# Reading side-chain changes in a minibinder for a DUF3106 protein

The starting design was a 68-residue minibinder with three helices, which the model could not place with confidence on its target, a DUF3106 domain-containing protein from Gammaproteobacteria.

Target sequence (possibly a single domain): MNITRHWLQCAVLSLALAFAVHAQEASPAQMPRWEQLSPAQREALSTPLRERWNQAAYEQRLRWLRQAERWQNLSPEDRKAARDGLRAYRKADPQTREKLRDVFQNLRNASPEQRAALREKWRSLSPEQRKRWLDAGGPGRASPPEQ

Starting binder: DSNSIIIEPIWLGLDALFDPDDDDDDEDSKKKLRALIGFIWMLNDVFGDYDDDFVDFLWEIVEKKRKK

Predicted structure:
């Protein structure tokens, strides 16, 4: 007769049932913190980042570490501003997003001389004229307004 | 009001970029600084492998305004 084995089997089944009940208490509507994710979930979320890192050139890896450090050095208030900016972009209509991409590409691709000329024109405009320029499409799509 | 938040970081960031000698520490200057930070993180998140030279330049403006 295996009374001791029977007790052990009942204890194992009871522990498994308790674990299953605790796992079921985590609802999909309540998103867990990172620390509460399973090891498999953390691995799945990490795999695309690990692959991007391992395929990146050395210089690109250094750039990503620099950006991570800048994020770590932001205050909670500045981190909120960063999140609010991204959220506002994602809620913007497609035409506003296109205008922002055009302005970004113009600024990104500008030579130092072109940036200096843009700076001089920008400084000559009132706040209202600057807003009108952006509303018309901004640098790269619209001529600056004249006062 | 969400659209004005995105548009303002671009133009407020440009304003900070082109007038580095502005040493005001008022609420408008703090709003411009936060708008530039939001713009930088929008660029990193939306466009992926972003041009680090331009991003580094933008961060130098942020650091200069903070150390004032």
């Amino acid at each position: 007769m295996n009374i001791t084995r029977h007790w052990l089997q009942c204890a194992v089944l009871s522990l498994a049932l308790a674990f299953a009940v605790h796992a079921q208490e985590a609802s999909p509507a309540q998103m867990p913190r990172w620390e509460q994710l399973s090891p498999a979930q953390r691995e799945a979320l990490s795999t695309p980042l690990r692959e991007r890192w391992n395929q990146a050139a050395y210089e690109q890896r250094l750039r990503w570490l620099r950006q991570a450090e800048r994020w770590q050095n932001l205050s909670p208030e500045d981190r909120k501003a960063a999140r609010d900016g991204l959220r506002a972009y994602r809620k913007a209509d497609p035409q506003t997003r296109e205008k922002l991409r055009d302005v970004f590409q113009n600024l990104r691709n500008a030579s130092p001389e072109q940036r200096a000329a843009l700076r001089e024109k920008w400084r000559s405009l009132s706040p209202e004229q600057r807003k009108r320029w952006l509303d018309a499409g901004g640098p790269g799509r619209a001529s600056p307004p004249e006062q | 009001d969400s659209n004005s938040i995105i548009i303002e970081p671009i133009w407020l960031g440009l304003d900070a970029l082109f007038d580095p000698d502005d040493d005001d520490d008022d609420e408008d200057s703090k709003k411009k600084l936060r708008a530039l930070i939001g713009f930088i993180w929008m660029l990193n998140d939306v466009f992926g492998d972003y041009d680090d030279d331009f991003v580094d330049f933008l961060w130098e403006i942020v650091e200069k305004k903070r150390k004032k």

All structures and binding outcomes here were computed from a model's assessment of the interface, and none was measured. Each mutant was built from and compared with the parent, the best design up to that point.

## 1. L14Q + R34E + L43Q

Binder Leu14 in helix 1 and Leu43 in helix 2 became glutamines, and Arg34, also in helix 2, had its charge reversed. None had reliable contacts. The model rated this mutant less likely to bind than the start. It too lacked a settled position, so contacts offered no explanation.

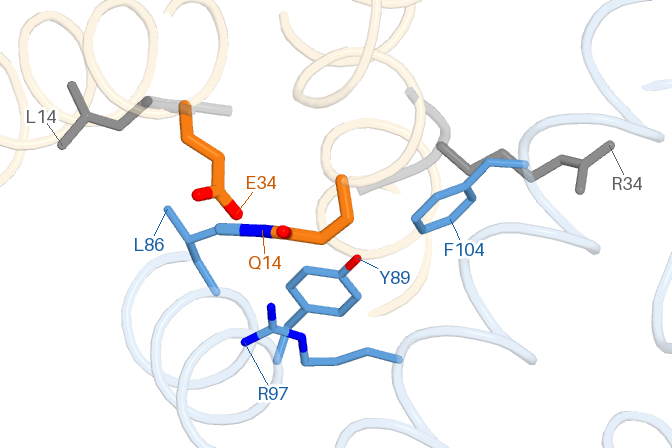
L14Q and R34E near target Leu86, Tyr89, Arg97 and Phe104, with the old binder overlaid on the new pose; old side chains are gray, new ones orange and target residues blue. These views use one predicted model apiece and draw its polar contacts as dashes; only those that persist from model to model count as bonds in the text.

## 2. F18N

Asparagine replaced binder Phe18, a helix 1 aromatic with no established partner. Predicted binding became less likely. Losing a nonpolar ring may have mattered, but neither design was placed well enough to tell.

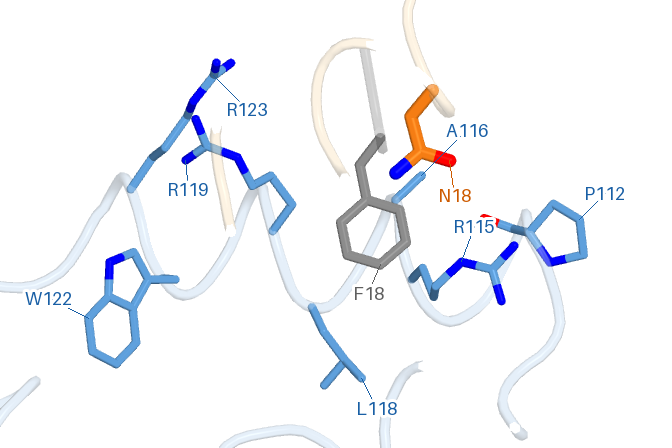
F18N near target Arg115, Leu118, Arg119 and Trp122.

## 3. F54Y

This substitution added a hydroxyl to binder Phe54 in helix 3, whose contacts were unknown. The mutant was less likely to bind, by the model. Its placement stayed uncertain, as did the cause.

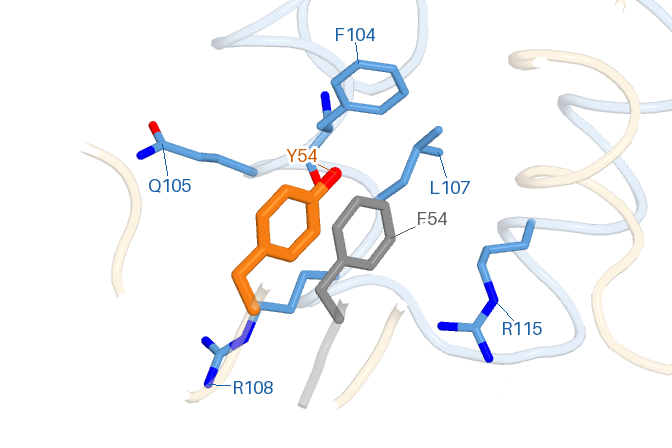
F54Y beside target Phe104, Leu107 and Arg108.

## 4. N3M + W11F + D51Y

The binder's loop residues Asn3 and Asp51 became less polar, and Trp11 in helix 1 shrank to phenylalanine. None had dependable contacts. Binding was computed to be less likely, and no trustworthy complex emerged to show why.

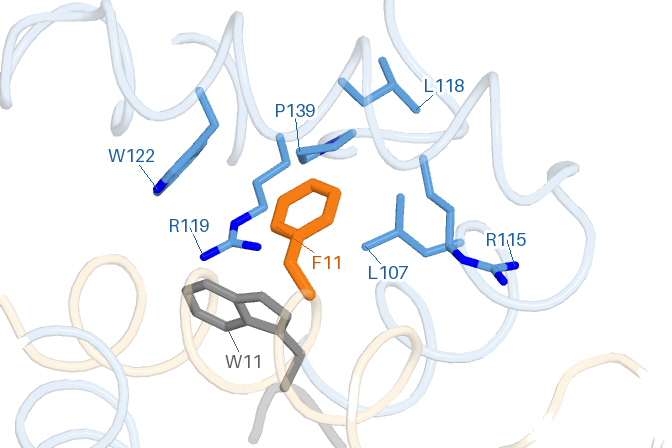
W11F near target Leu107, Leu118 and Trp122, with the old binder overlaid on the new pose.

## 5. D45Y

Tyrosine replaced binder Asp45 in helix 2, which had no assignable partner. The model found this mutant more likely to bind, and it became the parent.

The binder now had a defined position, with Tyr45 against target Leu13, Leu86 and Arg90 and hydrogen-bonded to that arginine. A longer side chain plausibly reached surface that the short aspartate could not.

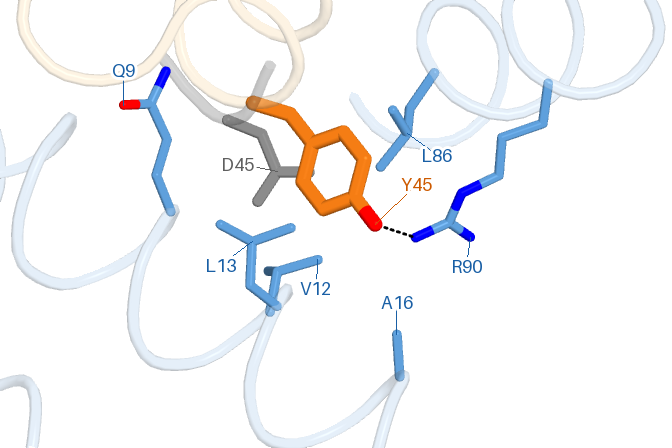
D45Y among target Leu13, Leu86 and Arg90.

## 6. N3Y + F18L + D49E + W59D

In the binder's loops, Asn3 grazed target Asp93 and Thr96, and Asp49 formed salt bridges with target Arg5 and Arg52. Phe18 lay against target Leu107 and Trp122. Trp59, in helix 3, hydrogen-bonded to target Gln67 and rested on Arg70 and Leu74.

With all four replaced, predicted binding was far less likely, and the defined placement vanished. Removing two packed aromatic side chains was a plausible cause, though neither change was isolated.

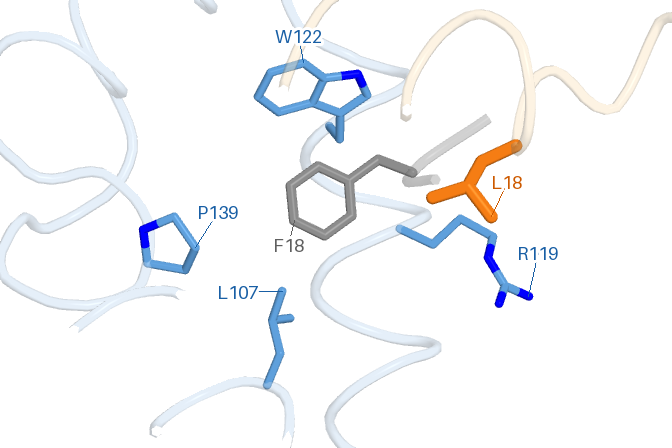
F18L near target Leu107, Arg119 and Trp122, with the mutant overlaid on the parent's pose.

## 7. I10P

Binder Ile10, which touched target Leu100 from helix 1, became proline. The mutant came out less likely to bind in the model and could not be positioned reliably. Proline lacks the backbone hydrogen used in helical bonding, so it may have disturbed the helix as well as the nonpolar contact.

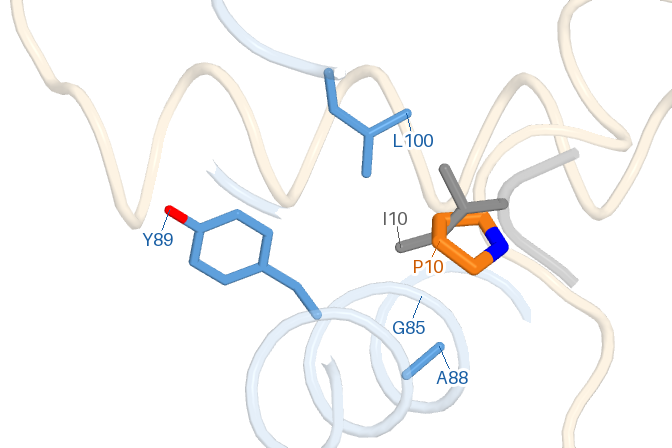
I10P near target Ala88, Tyr89 and Leu100.

## 8. L17K + D21F + I37F

Binder Leu17 in helix 1 brushed target Leu107 and Arg119, loop residue Asp21 paired with target Arg123, and Ile37 in helix 2 leaned on target Asp78 and Ala82. Replacing them made binding far less likely, by the model.

No dependable arrangement remained. The added charge, lost salt bridge or extra bulk could each have contributed.

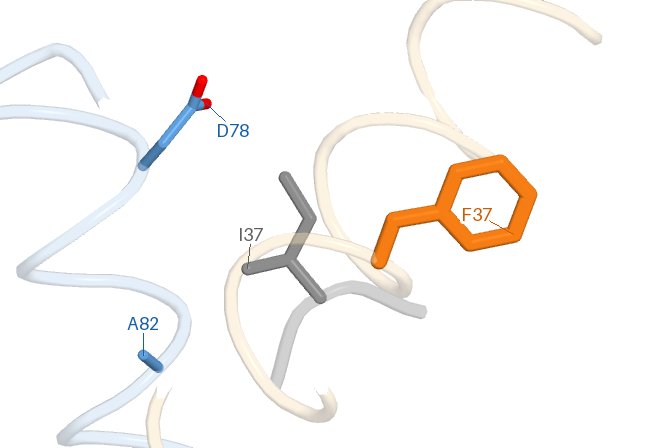
I37F beside target Asp78 and Ala82, with the mutant overlaid on the parent's pose.

## 9. I6G + L14F + D21N + D52E

In binder helix 1, Ile6 contacted target Ala88, Lys91 and Ala92, while Leu14 met target Val103 and Leu134. In the loops, Asp21 bridged to target Arg123 and Asp52 skimmed target Arg63.

The model judged the combination less likely to bind and gave it no firm position. Glycine removes a side chain and tends to loosen helices, which made I6G one suspect among four.

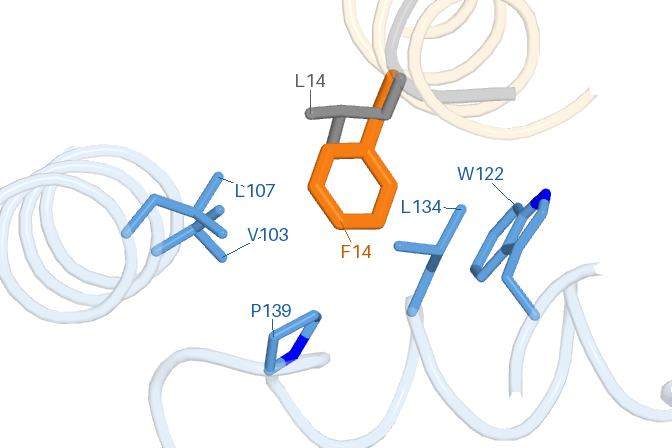
L14F among target Val103, Trp122 and Leu134.

## 10. S2A + W11Y + L17I + F47W

Binder Ser2, in a loop, had no lasting contact. Trp11 touched target Leu134, Leu17 grazed target Leu107 and Arg119, and Phe47 in helix 2 lay on target Arg101 and Phe104. The mutant was predicted to be more likely to bind, and all four substitutions were carried forward.

Tyr11 reached target Trp122, Lys131 and Leu134, and Trp47 kept its predecessor's partners. Ala2 stayed free and Ile17 peripheral. Elsewhere, binder Phe18 gained target Pro139, and binder Phe39 and Met42 gained target Leu100, although Phe54 lost target Arg115. Broader nonpolar packing may explain the shared gain.

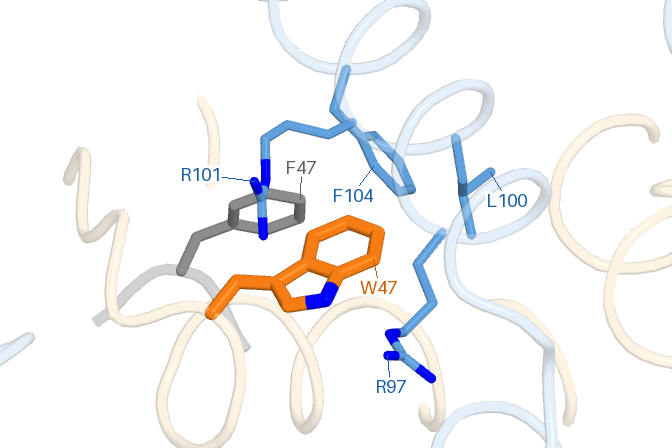
F47W beside target Leu100, Arg101 and Phe104.

## 11. I6L + F39L + M42I

Binder Ile6 now sat against target Lys131 and Asp135. In helix 2, Phe39 and Met42 both touched target Leu100 and Phe104, with the methionine also reaching Tyr89. These three nonpolar exchanges made modelled binding more likely and gave the next parent.

Leu6 settled against target Ala88, Tyr89, Ala92, Thr96 and Leu100, and its binder neighbors Ile5 and Ile7 gained contacts too. Leu39 retained both partners and Ile42 met target Gly85, Tyr89 and Leu100, while binder Phe57 left target Arg115. Together, the substitutions probably improved the match in shape.

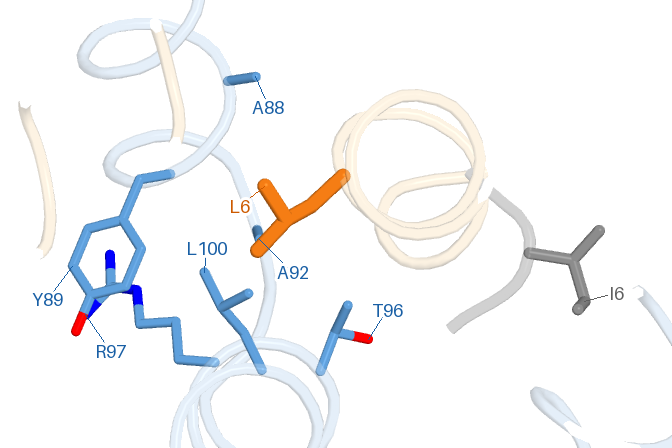
I6L among target Ala88, Tyr89, Ala92 and Thr96, with the old binder overlaid on the new pose.

## 12. I10R

Arginine replaced binder Ile10, which by now lay against target Leu100 and Leu134. By the model, binding became far less likely.

Arg10 found no stable partner, and the binder shifted, losing contacts with target Lys91, Thr96 and Trp122. A charged group was probably too costly to bury between two leucines.

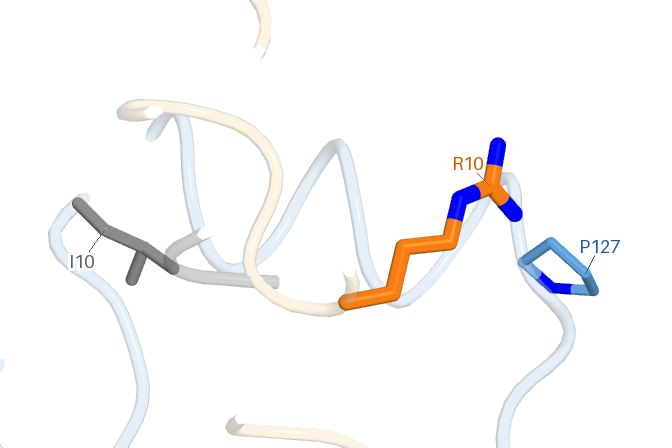
I10R with target Pro127, the old binder overlaid on the new pose.

## 13. I10N

The same binder isoleucine, against target Leu100 and Leu134, became asparagine. The prediction was a mutant less likely to bind.

Asn10 kept only Leu100. Binder Ile5 traded target Ala88 and Lys91 for Leu134, and binder Leu6 also lost Ala88. Even an uncharged polar group seemed a poor fit for this oily patch.

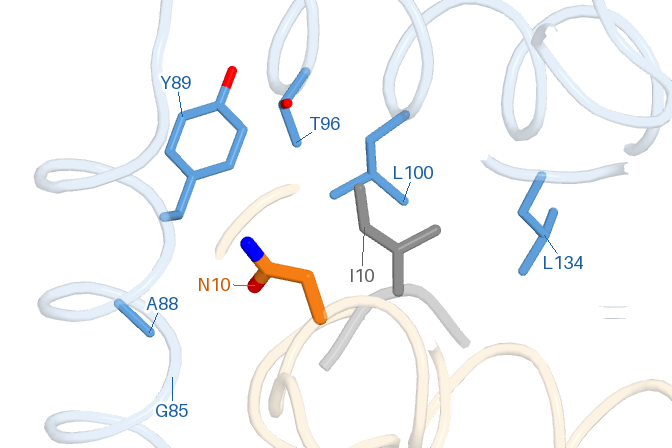
I10N near target Tyr89, Leu100 and Leu134.

## 14. A2L + L14Y + V46I

Three binder residues grew: Ala2, which had no steady partner; Leu14, against target Val103, Trp122 and Pro139; and Val46 in helix 2, against target Tyr89. The model rated the result far less likely to bind.

Leu2 remained free, Tyr14 touched target Val103, Leu107, Trp122 and Leu134, and Ile46 added target Leu86. Binder Asp49 gained target Arg108, but binder Ile5, Leu6 and Trp59 lost target Lys91, Tyr89 and Trp71, respectively. Added bulk may have bought local contacts at the expense of the wider fit.

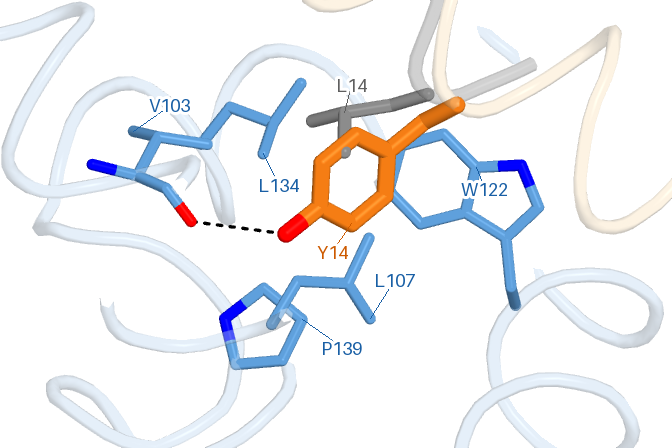
L14Y among target Val103, Leu107, Trp122 and Leu134.

## 15. I10E + I42W + F54V

Binder Ile10 touched target Leu100 and Leu134; Ile42 met target Gly85, Tyr89 and Leu100; and Phe54 covered target Phe104, Leu107 and Arg108. Changing all three left the design far less likely to bind, according to the model.

It no longer had a reliable position. A charge in a nonpolar patch, crowding by tryptophan and loss of a ring were all plausible causes, and could not be separated.

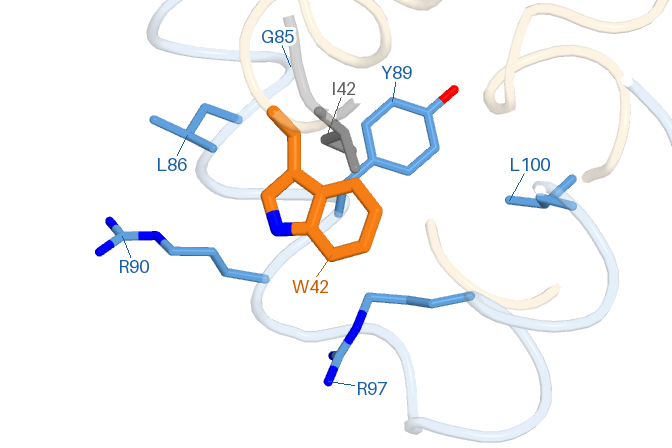
I42W near target Gly85, Leu86, Tyr89 and Leu100.

## 16. G38D

Binder Gly38 in helix 2, lightly touching target Ala81, Ala82 and Gly85, became aspartate. This alone made predicted binding far less likely, and the placement became uncertain.

Small residues let helices approach closely, so there was probably little room for a charged side chain. Sparse contacts need not mean that a position is free to change.

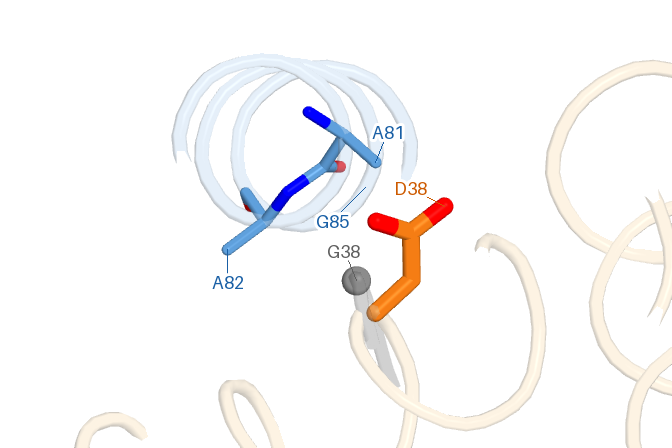
G38D facing target Ala81, Ala82 and Gly85.

## 17. Y45E

Glutamate replaced binder Tyr45, which in this parent rested on target Trp71. The mutant was about as likely to bind, by the model, and the parent was kept.

Glu45 lay against target Leu86, while binder Trp47 lost its hydrogen bond to target Tyr89. An aromatic ring appeared unnecessary in this background, suggesting that the earlier gain from D45Y owed more to reach than to removing charge.

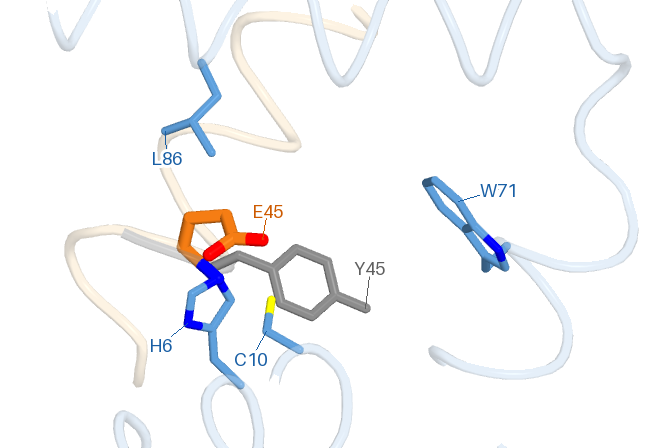
Y45E near target Trp71 and Leu86.

## 18. I42L

Binder Ile42, against target Gly85, Tyr89 and Leu100, became its isomer leucine. Binding was less likely in the model's estimate.

Leu42 kept only Tyr89, and binder Ile5, Leu6 and Leu39 also lost contacts. Since size and polarity hardly changed, the position of the side chain's branch probably governed the fit.

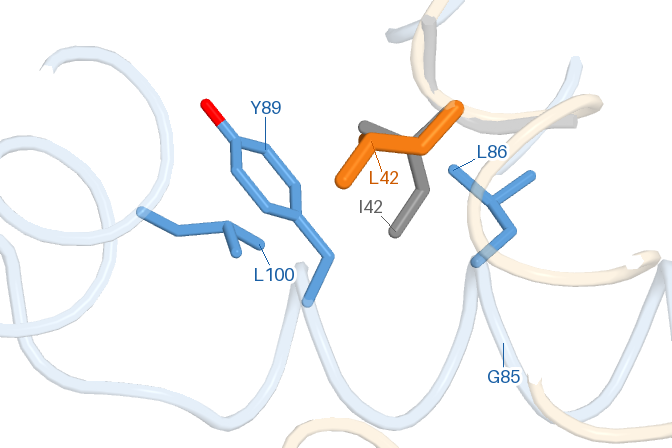
I42L beside target Gly85, Tyr89 and Leu100.

## 19. W41A

Binder Trp41 in helix 2, which contacted target Trp71, Ala82 and Leu86, was trimmed to alanine. The model found the mutant more likely to bind, and it replaced the parent.

Ala41 kept the same partners, and binder Ile42 gained target Leu86. The large ring may have hindered the helix from seating closely.

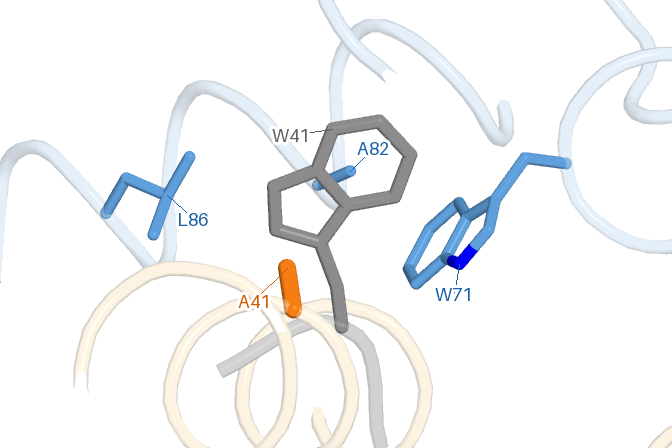
W41A facing target Trp71, Ala82 and Leu86.

## What this target wants from a binder

The best design was mutant 19, carrying S2A + I6L + W11Y + L17I + F39L + W41A + M42I + D45Y + F47W. By the model, it was far more likely to bind than the start, with a confidently predicted interface.

Final binder: DANSILIEPIYLGLDAIFDPDDDDDDEDSKKKLRALIGLIAILNYVWGDYDDDFVDFLWEIVEKKRKK

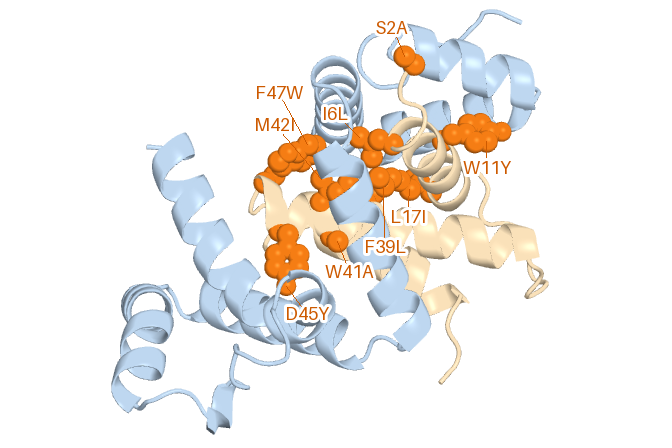
The final complex, with the target pale blue, the binder pale orange and side chains that differ from the start as orange spheres.

The predictions favored a nonpolar face on binder helix 1: Leu6 near target Ala88 and Tyr89, Ile10 on target Leu100 and Leu134, and Tyr11, Leu14 and Phe18 around target Trp122. In helix 2, they favored small residues at positions 38 and 41, opposite target Ala82, and isoleucine over leucine at 42. Binder Leu39, Leu43, Trp47 and Phe54 covered target Phe104, while Trp59 lay on target Trp71. Position 45 accepted tyrosine or glutamate, both longer than the original aspartate.

Around this core, binder Asp15, Asp19, Asp49, Asp52, Asp56 and Glu63 formed predicted salt bridges with target arginines, though none was tested alone. The clearest things to avoid, by the model, were proline or polar side chains at binder position 10, aspartate at 38 and tryptophan at 41. Larger aromatics at 14 also fared poorly, but were tried only in combination. Overall, the predictions favored closely fitting nonpolar side chains over sheer bulk.